# Mutations at the interface between a minibinder and a MerR family regulator

The surface covered by the binder belonged to a MerR family transcriptional regulator from Ktedonobacteraceae. It combined a helix bearing hydroxyl, aromatic and basic side chains, the arginine-containing loop before it, and a neighbouring stretch of helix and loop.

Target sequence: MDELTIGEVARRAGMRTSAVRYYESMGLLPPPRRASGGHRRYDASVLELLAILRMAGQAGFTLAEMHLLVAGFDASTPASERWQQLAQTKLKEVEAIITHAQQTKRMLERLLQCGCLHLGECLQEYQSEGLSPVLASSNESKQSALFSRNTSECDGNQSHY

Starting 81-residue minibinder: EDYEDYDEDNEDERIDYLIYKMMHPFGELLEKKDSPELEKKQNEFLEKFGFGSGESLTDEEFKELKEFFKIFKKIAKELLQ

The two are predicted to dock like this:
Amino acid sequence: MDELTIGEVARRAGMRTSAVRYYESMGLLPPPRRASGGHRRYDASVLELLAILRMAGQAGFTLAEMHLLVAGFDASTPASERWQQLAQTKLKEVEAIITHAQQTKRMLERLLQCGCLHLGECLQEYQSEGLSPVLASSNESKQSALFSRNTSECDGNQSHY
Amino acid sequence: EDYEDYDEDNEDERIDYLIYKMMHPFGELLEKKDSPELEKKQNEFLEKFGFGSGESLTDEEFKELKEFFKIFKKIAKELLQ
């Protein structure tokens, strides 16, 4: 019978005992059996569940989504269907992120096609916080990053900063 | 509660208890209120402090832990109003 202490679970799952206890306290793990000394004993299957919960957190699952996920790992619910529904939902979210990133990329490519904008102006806002707008001060000639469309909108300069 | 057996003089157990005490109340809050900001910070906290070897924290990591606690309190205040 493979029963593990919380320290063995934490070590093999690559996490602190506090994270294991957190997942247990949130109802995300089956309750452990208590040995005669009152110490927790976990079935080794908890290791797979913890790995899944860690991956779900990395993928951006909410706590509520994690509860739905673990309900699919109870013997009473067909796990494959719940996994597929959650995975499909999360995949749609990731696809939307990719789509928005592609839109941003296309916007930036259009701006660079004119060569009139210095993307470094966005970077410059850090230079000073609050400060003297880069537009005027450092690296002079690149400072006038705002170009009139009527005069010279296109400047092929890539980052010079 | 579930840390009744921890040894307060053992630095690793004391740190582990502190990390649990930070995570648990915010997990309970997330079960009651939707907060994408708190979800993101909780996941960042778990990645930084909940996963890994479980060894003691360096002084810099301990300072980061305190900063996370301040951020969690701020978000919780905004949610509870």

Structures and effects on binding were all computed, not measured, with each outcome reflecting how a prediction model rated the interface. Each step mutated the parent sequence, meaning the best binder up to that point.

## 1. G to E at position 50

Changing G to E at position 50, in the binder's second helix, was strongly disfavored by the calculation. G50 had shared a backbone hydrogen bond with target R16, whereas the mutant could not be placed reliably. Such a close main-chain approach probably depended on the small size or flexibility of glycine.

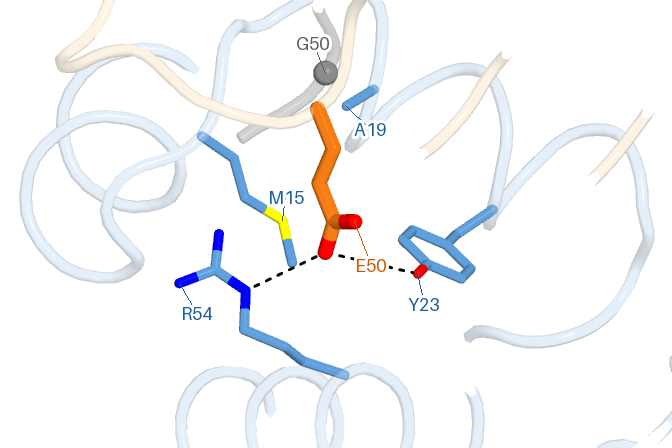
G to E at position 50 near target M15, A19, Y23 and R54, with the old side chain in gray, the new in orange and target residues in blue. These views use one predicted model apiece and draw its polar contacts as dashes; the discussion ignores those that don't recur across predictions.

## 2. D to E at position 16

The calculation strongly disfavored D to E at position 16, in the first helix. D16 had formed a salt bridge with target R16 and hydrogen bonds with T17 and S18, including the S18 backbone. Glutamate kept the charge, yet no dependable binding mode emerged. Its extra methylene may have been difficult to accommodate in this parent sequence.

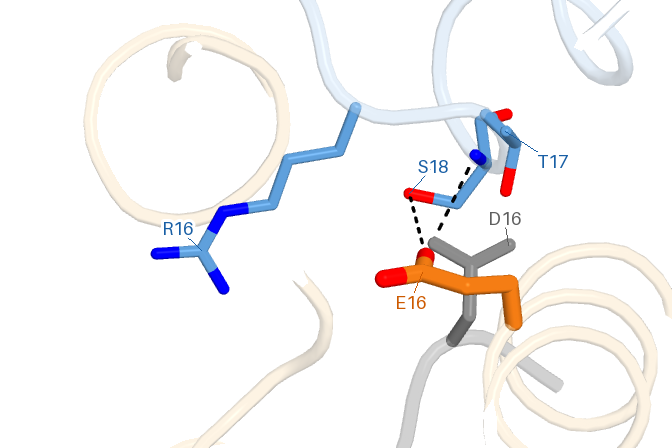
D to E at position 16, with target R16, T17 and S18.

## 3. D to A at position 2

The mutation D to A at position 2, in the N-terminal loop, was favored and entered the parent sequence. Both residues hydrogen-bonded to target R21 through their backbone, so that contact did not need the carboxylate. The unchanged contact left the gain unexplained.

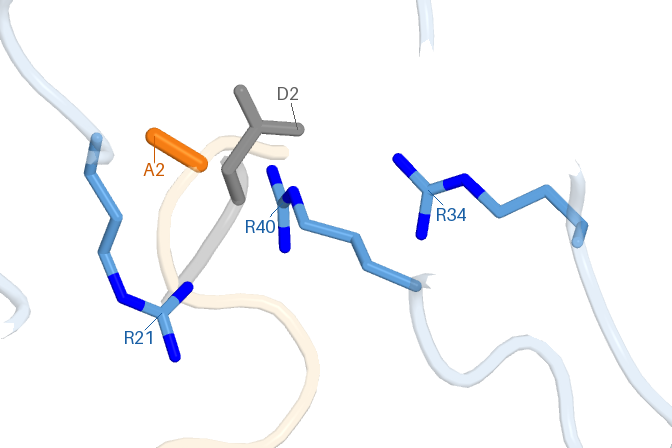
D to A at position 2, beside target R21, R34 and R40.

## 4. E to H at position 39 and N to Y at position 43

Two second-helix mutations, E to H at position 39 and N to Y at position 43, were together strongly disfavored. Histidine kept the contact with target T62, added one with F61, and hydrogen-bonded to the backbone of F61 instead of L63. Tyrosine lay against target G57, as asparagine had, and also reached Q58.

Elsewhere, binder Q42 gained packing with target Y22, but D16 lost its bond to the target S18 backbone, E47 its bond to target Q58, and F51 its contact with target Y23. The two rings may have displaced the binder, although neither was tested alone.

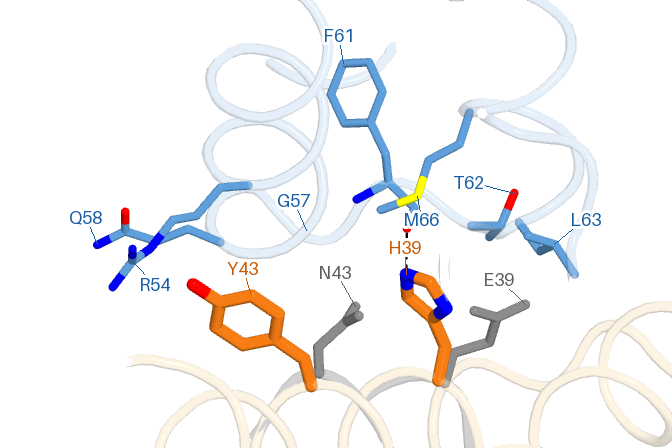
E to H at position 39 and N to Y at position 43, with target residues including G57, Q58, F61, T62 and L63.

## 5. E to R at position 39

Substituting E to R at position 39 was favored by the calculation and carried forward. Arginine still rested against target T62, but bonded to the backbone of G60 in place of L63. Its long, flexible side chain plausibly suited an exposed loop carbonyl. Binder E31 also gained contact with target M26 and D34 with target T62, while N43 formed a hydrogen bond to the target G57 backbone.

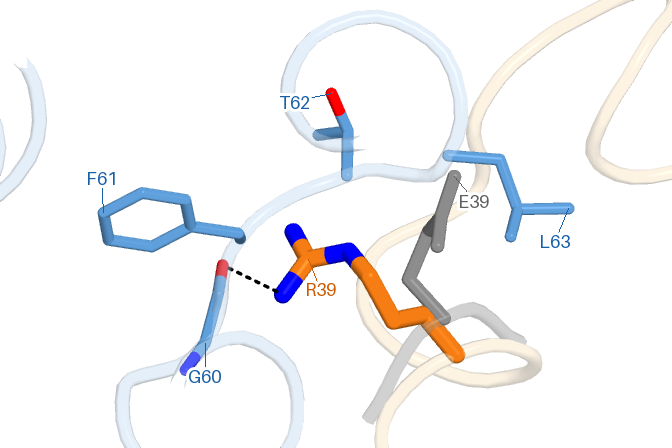
E to R at position 39, alongside target G60, F61, T62 and L63.

## 6. D to E at position 16

On the updated parent sequence, D to E at position 16 was roughly neutral, and aspartate was retained. Glutamate reproduced the salt bridge to target R16 and the hydrogen bonds to T17 and S18. The contrast with step 2 suggested that tolerance of the longer acid depended on the rest of the binder.

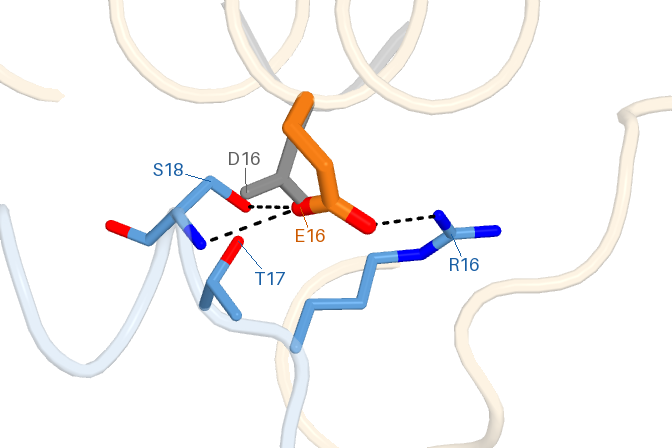
Target R16, T17 and S18 around D to E at position 16.

## 7. E to W at position 1

At the N-terminus, E to W at position 1 was heavily disfavored. E1 had only grazed target R34 and R40, yet the mutant had no well-defined position on the target. Loss of longer-range attraction to these arginines was one possible cause.

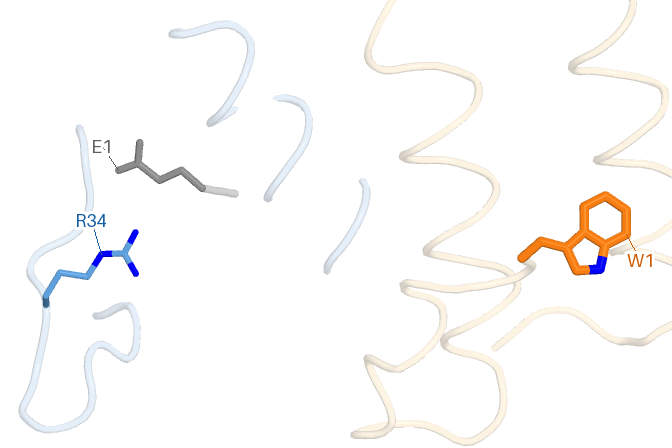
E to W at position 1 near target R34, with the variant overlaid on the parent's pose.

## 8. Y to R at position 20

The calculation disfavored Y to R at position 20 by a wide margin. From the first helix, Y20 had lain against target R21, Y22 and S25 and hydrogen-bonded to S25. No reliable complex was predicted with arginine, which probably sacrificed aromatic packing while bringing positive charge near target R21.

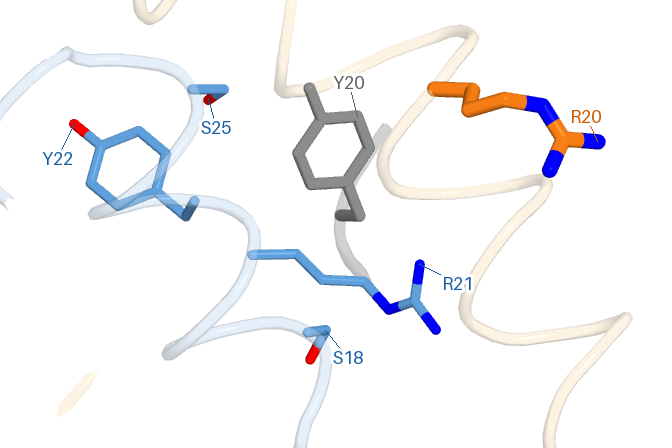
Y to R at position 20, superimposed on the parent's pose, with target S18, R21, Y22 and S25.

## 9. E to R at position 31 and S to L at position 53

Combining E to R at position 31 with S to L at position 53 was strongly disfavored. E31, in the first helix, had contacted target M26 and L63 and hydrogen-bonded to H67. Arginine engaged only M26, through packing and a bond to its backbone, while binder Q42 gained packing with target Y22. Loop position 53 remained at the fringe of target R16. The lost H67 and L63 contacts offered the likelier explanation, but the mutations were not separated.

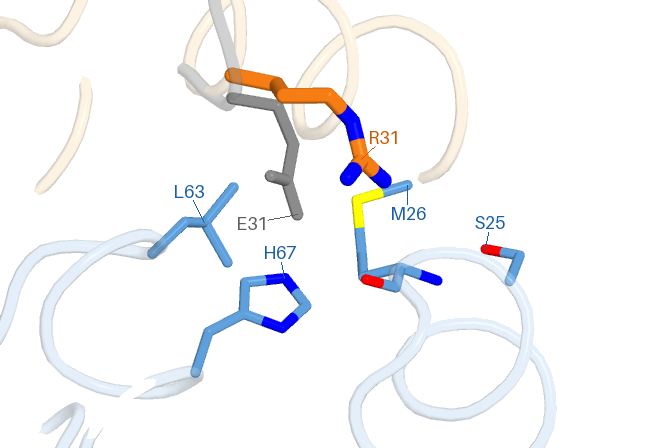
E to R at position 31, with target S25, M26, L63 and H67.

## 10. M to Y at position 23 and G to V at position 27

The first-helix pair M to Y at position 23 and G to V at position 27 was sharply disfavored. M23 had sat against target S18 and Y22, and G27 had lightly approached target Y22, M26 and L63. The mutant's placement was uncertain. Added bulk at either site may have held the helix away from the target.

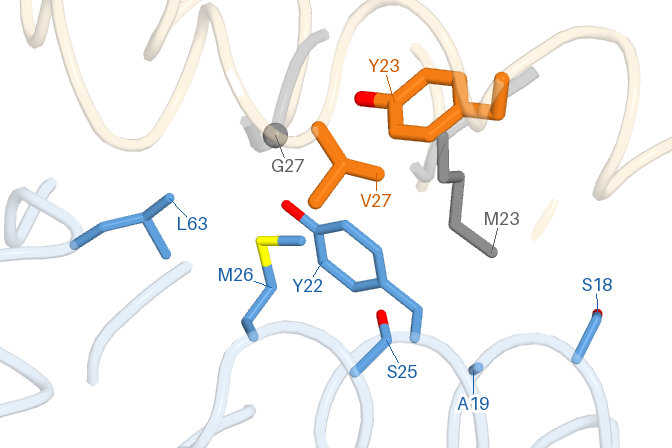
M to Y at position 23 and G to V at position 27, overlaid on the parent's pose near target S18, Y22, M26 and L63.

## 11. M to L at position 23 and G to R at position 52

Together, M to L at position 23 and G to R at position 52 were favored, and both joined the parent sequence. Leucine kept the contact with target Y22 but not S18. In the loop after the second helix, G52 had only skimmed the target, whereas R52 made backbone-to-backbone hydrogen bonds with target G14 and R16, despite its like charge near R16. These bonds, or leucine's fit in the helix, may have helped, but their contributions could not be separated.

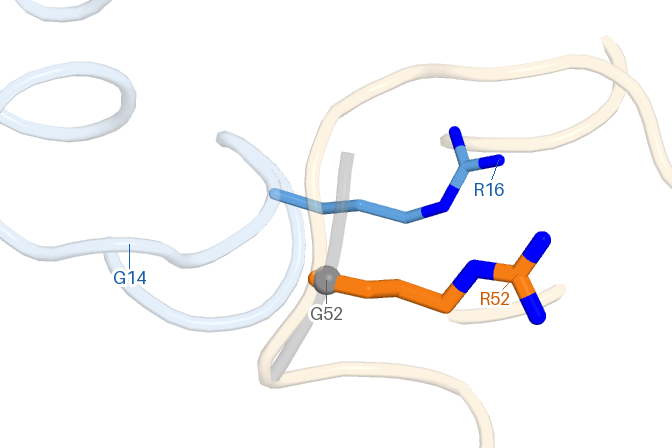
G to R at position 52, beside target G14 and R16.

## 12. D to L at position 5

The calculation strongly disfavored D to L at position 5, in the N-terminal loop. D5 had made only marginal contact with target H39, too little to explain why the mutant lacked a dependable binding mode. The acidic loop may have needed this charge to complement the basic surface nearby.

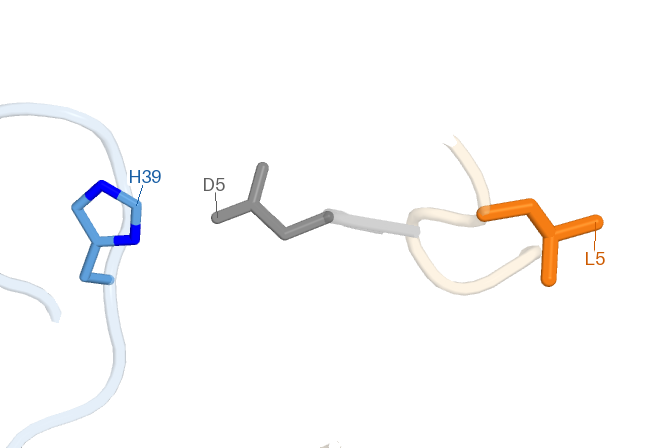
D to L at position 5 near target H39, with the variant superimposed on the parent's pose.

## 13. I to Q at position 15 and L to V at position 30

Pairing I to Q at position 15 with L to V at position 30, both in the first helix, was heavily disfavored. Position 15 stayed peripheral to target R16, while valine packed against target L63, which leucine had scarcely reached. Binder D16 and R52 gained packing with target R16, and S53 with target G14. However, the hydrogen bonds from E31 to target H67 and from the F49 backbone to target R16 disappeared, perhaps outweighing these gains.

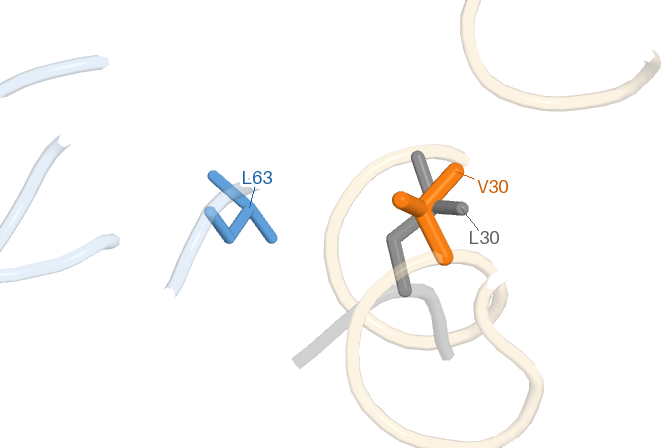
L to V at position 30, next to target L63.

## 14. D to E at position 16

In this parent sequence, D to E at position 16 was neither clearly favored nor disfavored, and it was not adopted. Glutamate preserved the salt bridge with target R16 and the bonds to S18, giving up the T17 contacts while adding packing against R16. These changes apparently balanced.

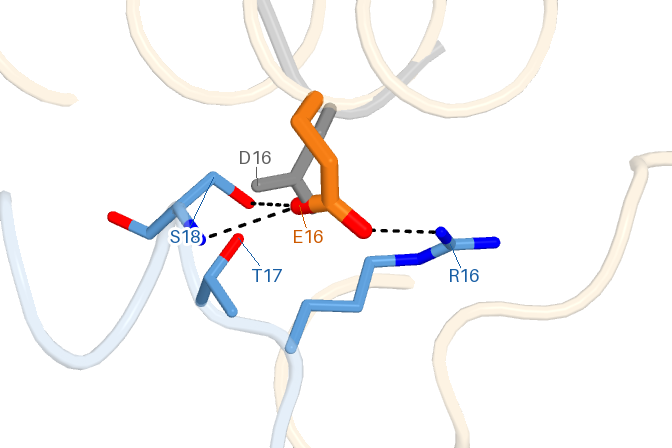
D to E at position 16, facing target R16, T17 and S18.

## 15. D to E at position 16 and G to P at position 54

The combination of D to E at position 16 and G to P at position 54 was strongly disfavored by the calculation. D16 had engaged target R16, T17 and S18, and G54 had only brushed R16. The mutant could not be positioned with confidence. Because glutamate alone was neutral in the same parent sequence, proline was implicated, alone or through the combination. It may have restricted the loop that followed the target backbone.

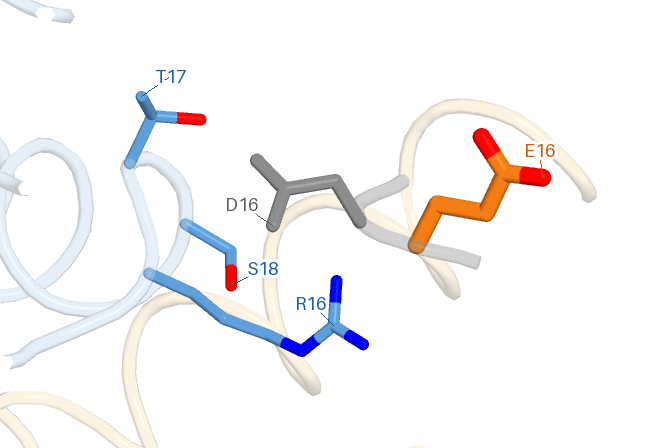
D to E at position 16, with the variant overlaid on the parent's pose beside target R16, T17 and S18.

## The resulting design and the target's preferences

The best design came from step 11 and was strongly favored over the start, with a confidently predicted interface. It carried D to A at position 2, M to L at position 23, E to R at position 39 and G to R at position 52.

Final sequence: EAYEDYDEDNEDERIDYLIYKMLHPFGELLEKKDSPELRKKQNEFLEKFGFRSGESLTDEEFKELKEFFKIFKKIAKELLQ

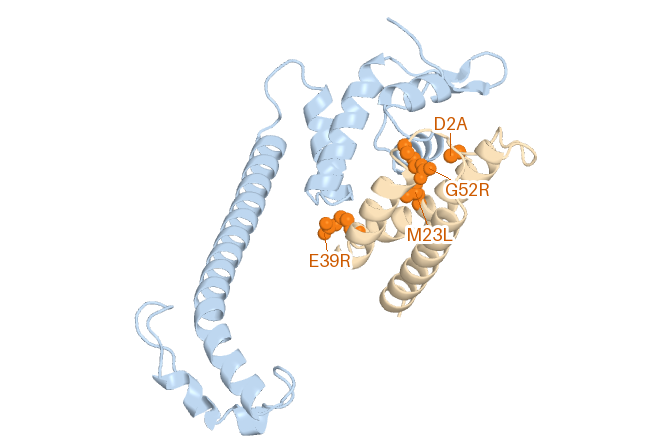
The final complex, with the target in pale blue, the binder in pale orange and side chains that differ from the start as orange spheres.

Along the binder's first helix, the predictions favored an acid at position 16 for target R16, T17 and S18, with aspartate the more dependable choice. They also favored tyrosine at 20 and a moderately sized hydrophobic residue at 23 against target Y22, and glutamate at 31 for target H67. Further along, the preferred design had arginine at 39 reaching the target G60 backbone, glycine at 50 and the backbone of 52 bonding to the target's R16 loop, and the untested F51 against target M15, Y23 and R54.

The predictions argued against hydrophobic replacements for the acids at positions 1 and 5, although alanine was preferred at 2, and against arginine at 20 or glutamate at 50. Paired mutations gave less specific warnings about rings at 39 and 43, added bulk at 23 and 27, arginine at 31, glutamine at 15 with valine at 30, and proline at 54. Extra packing was disfavored where it came with the loss of hydrogen bonds elsewhere in the interface.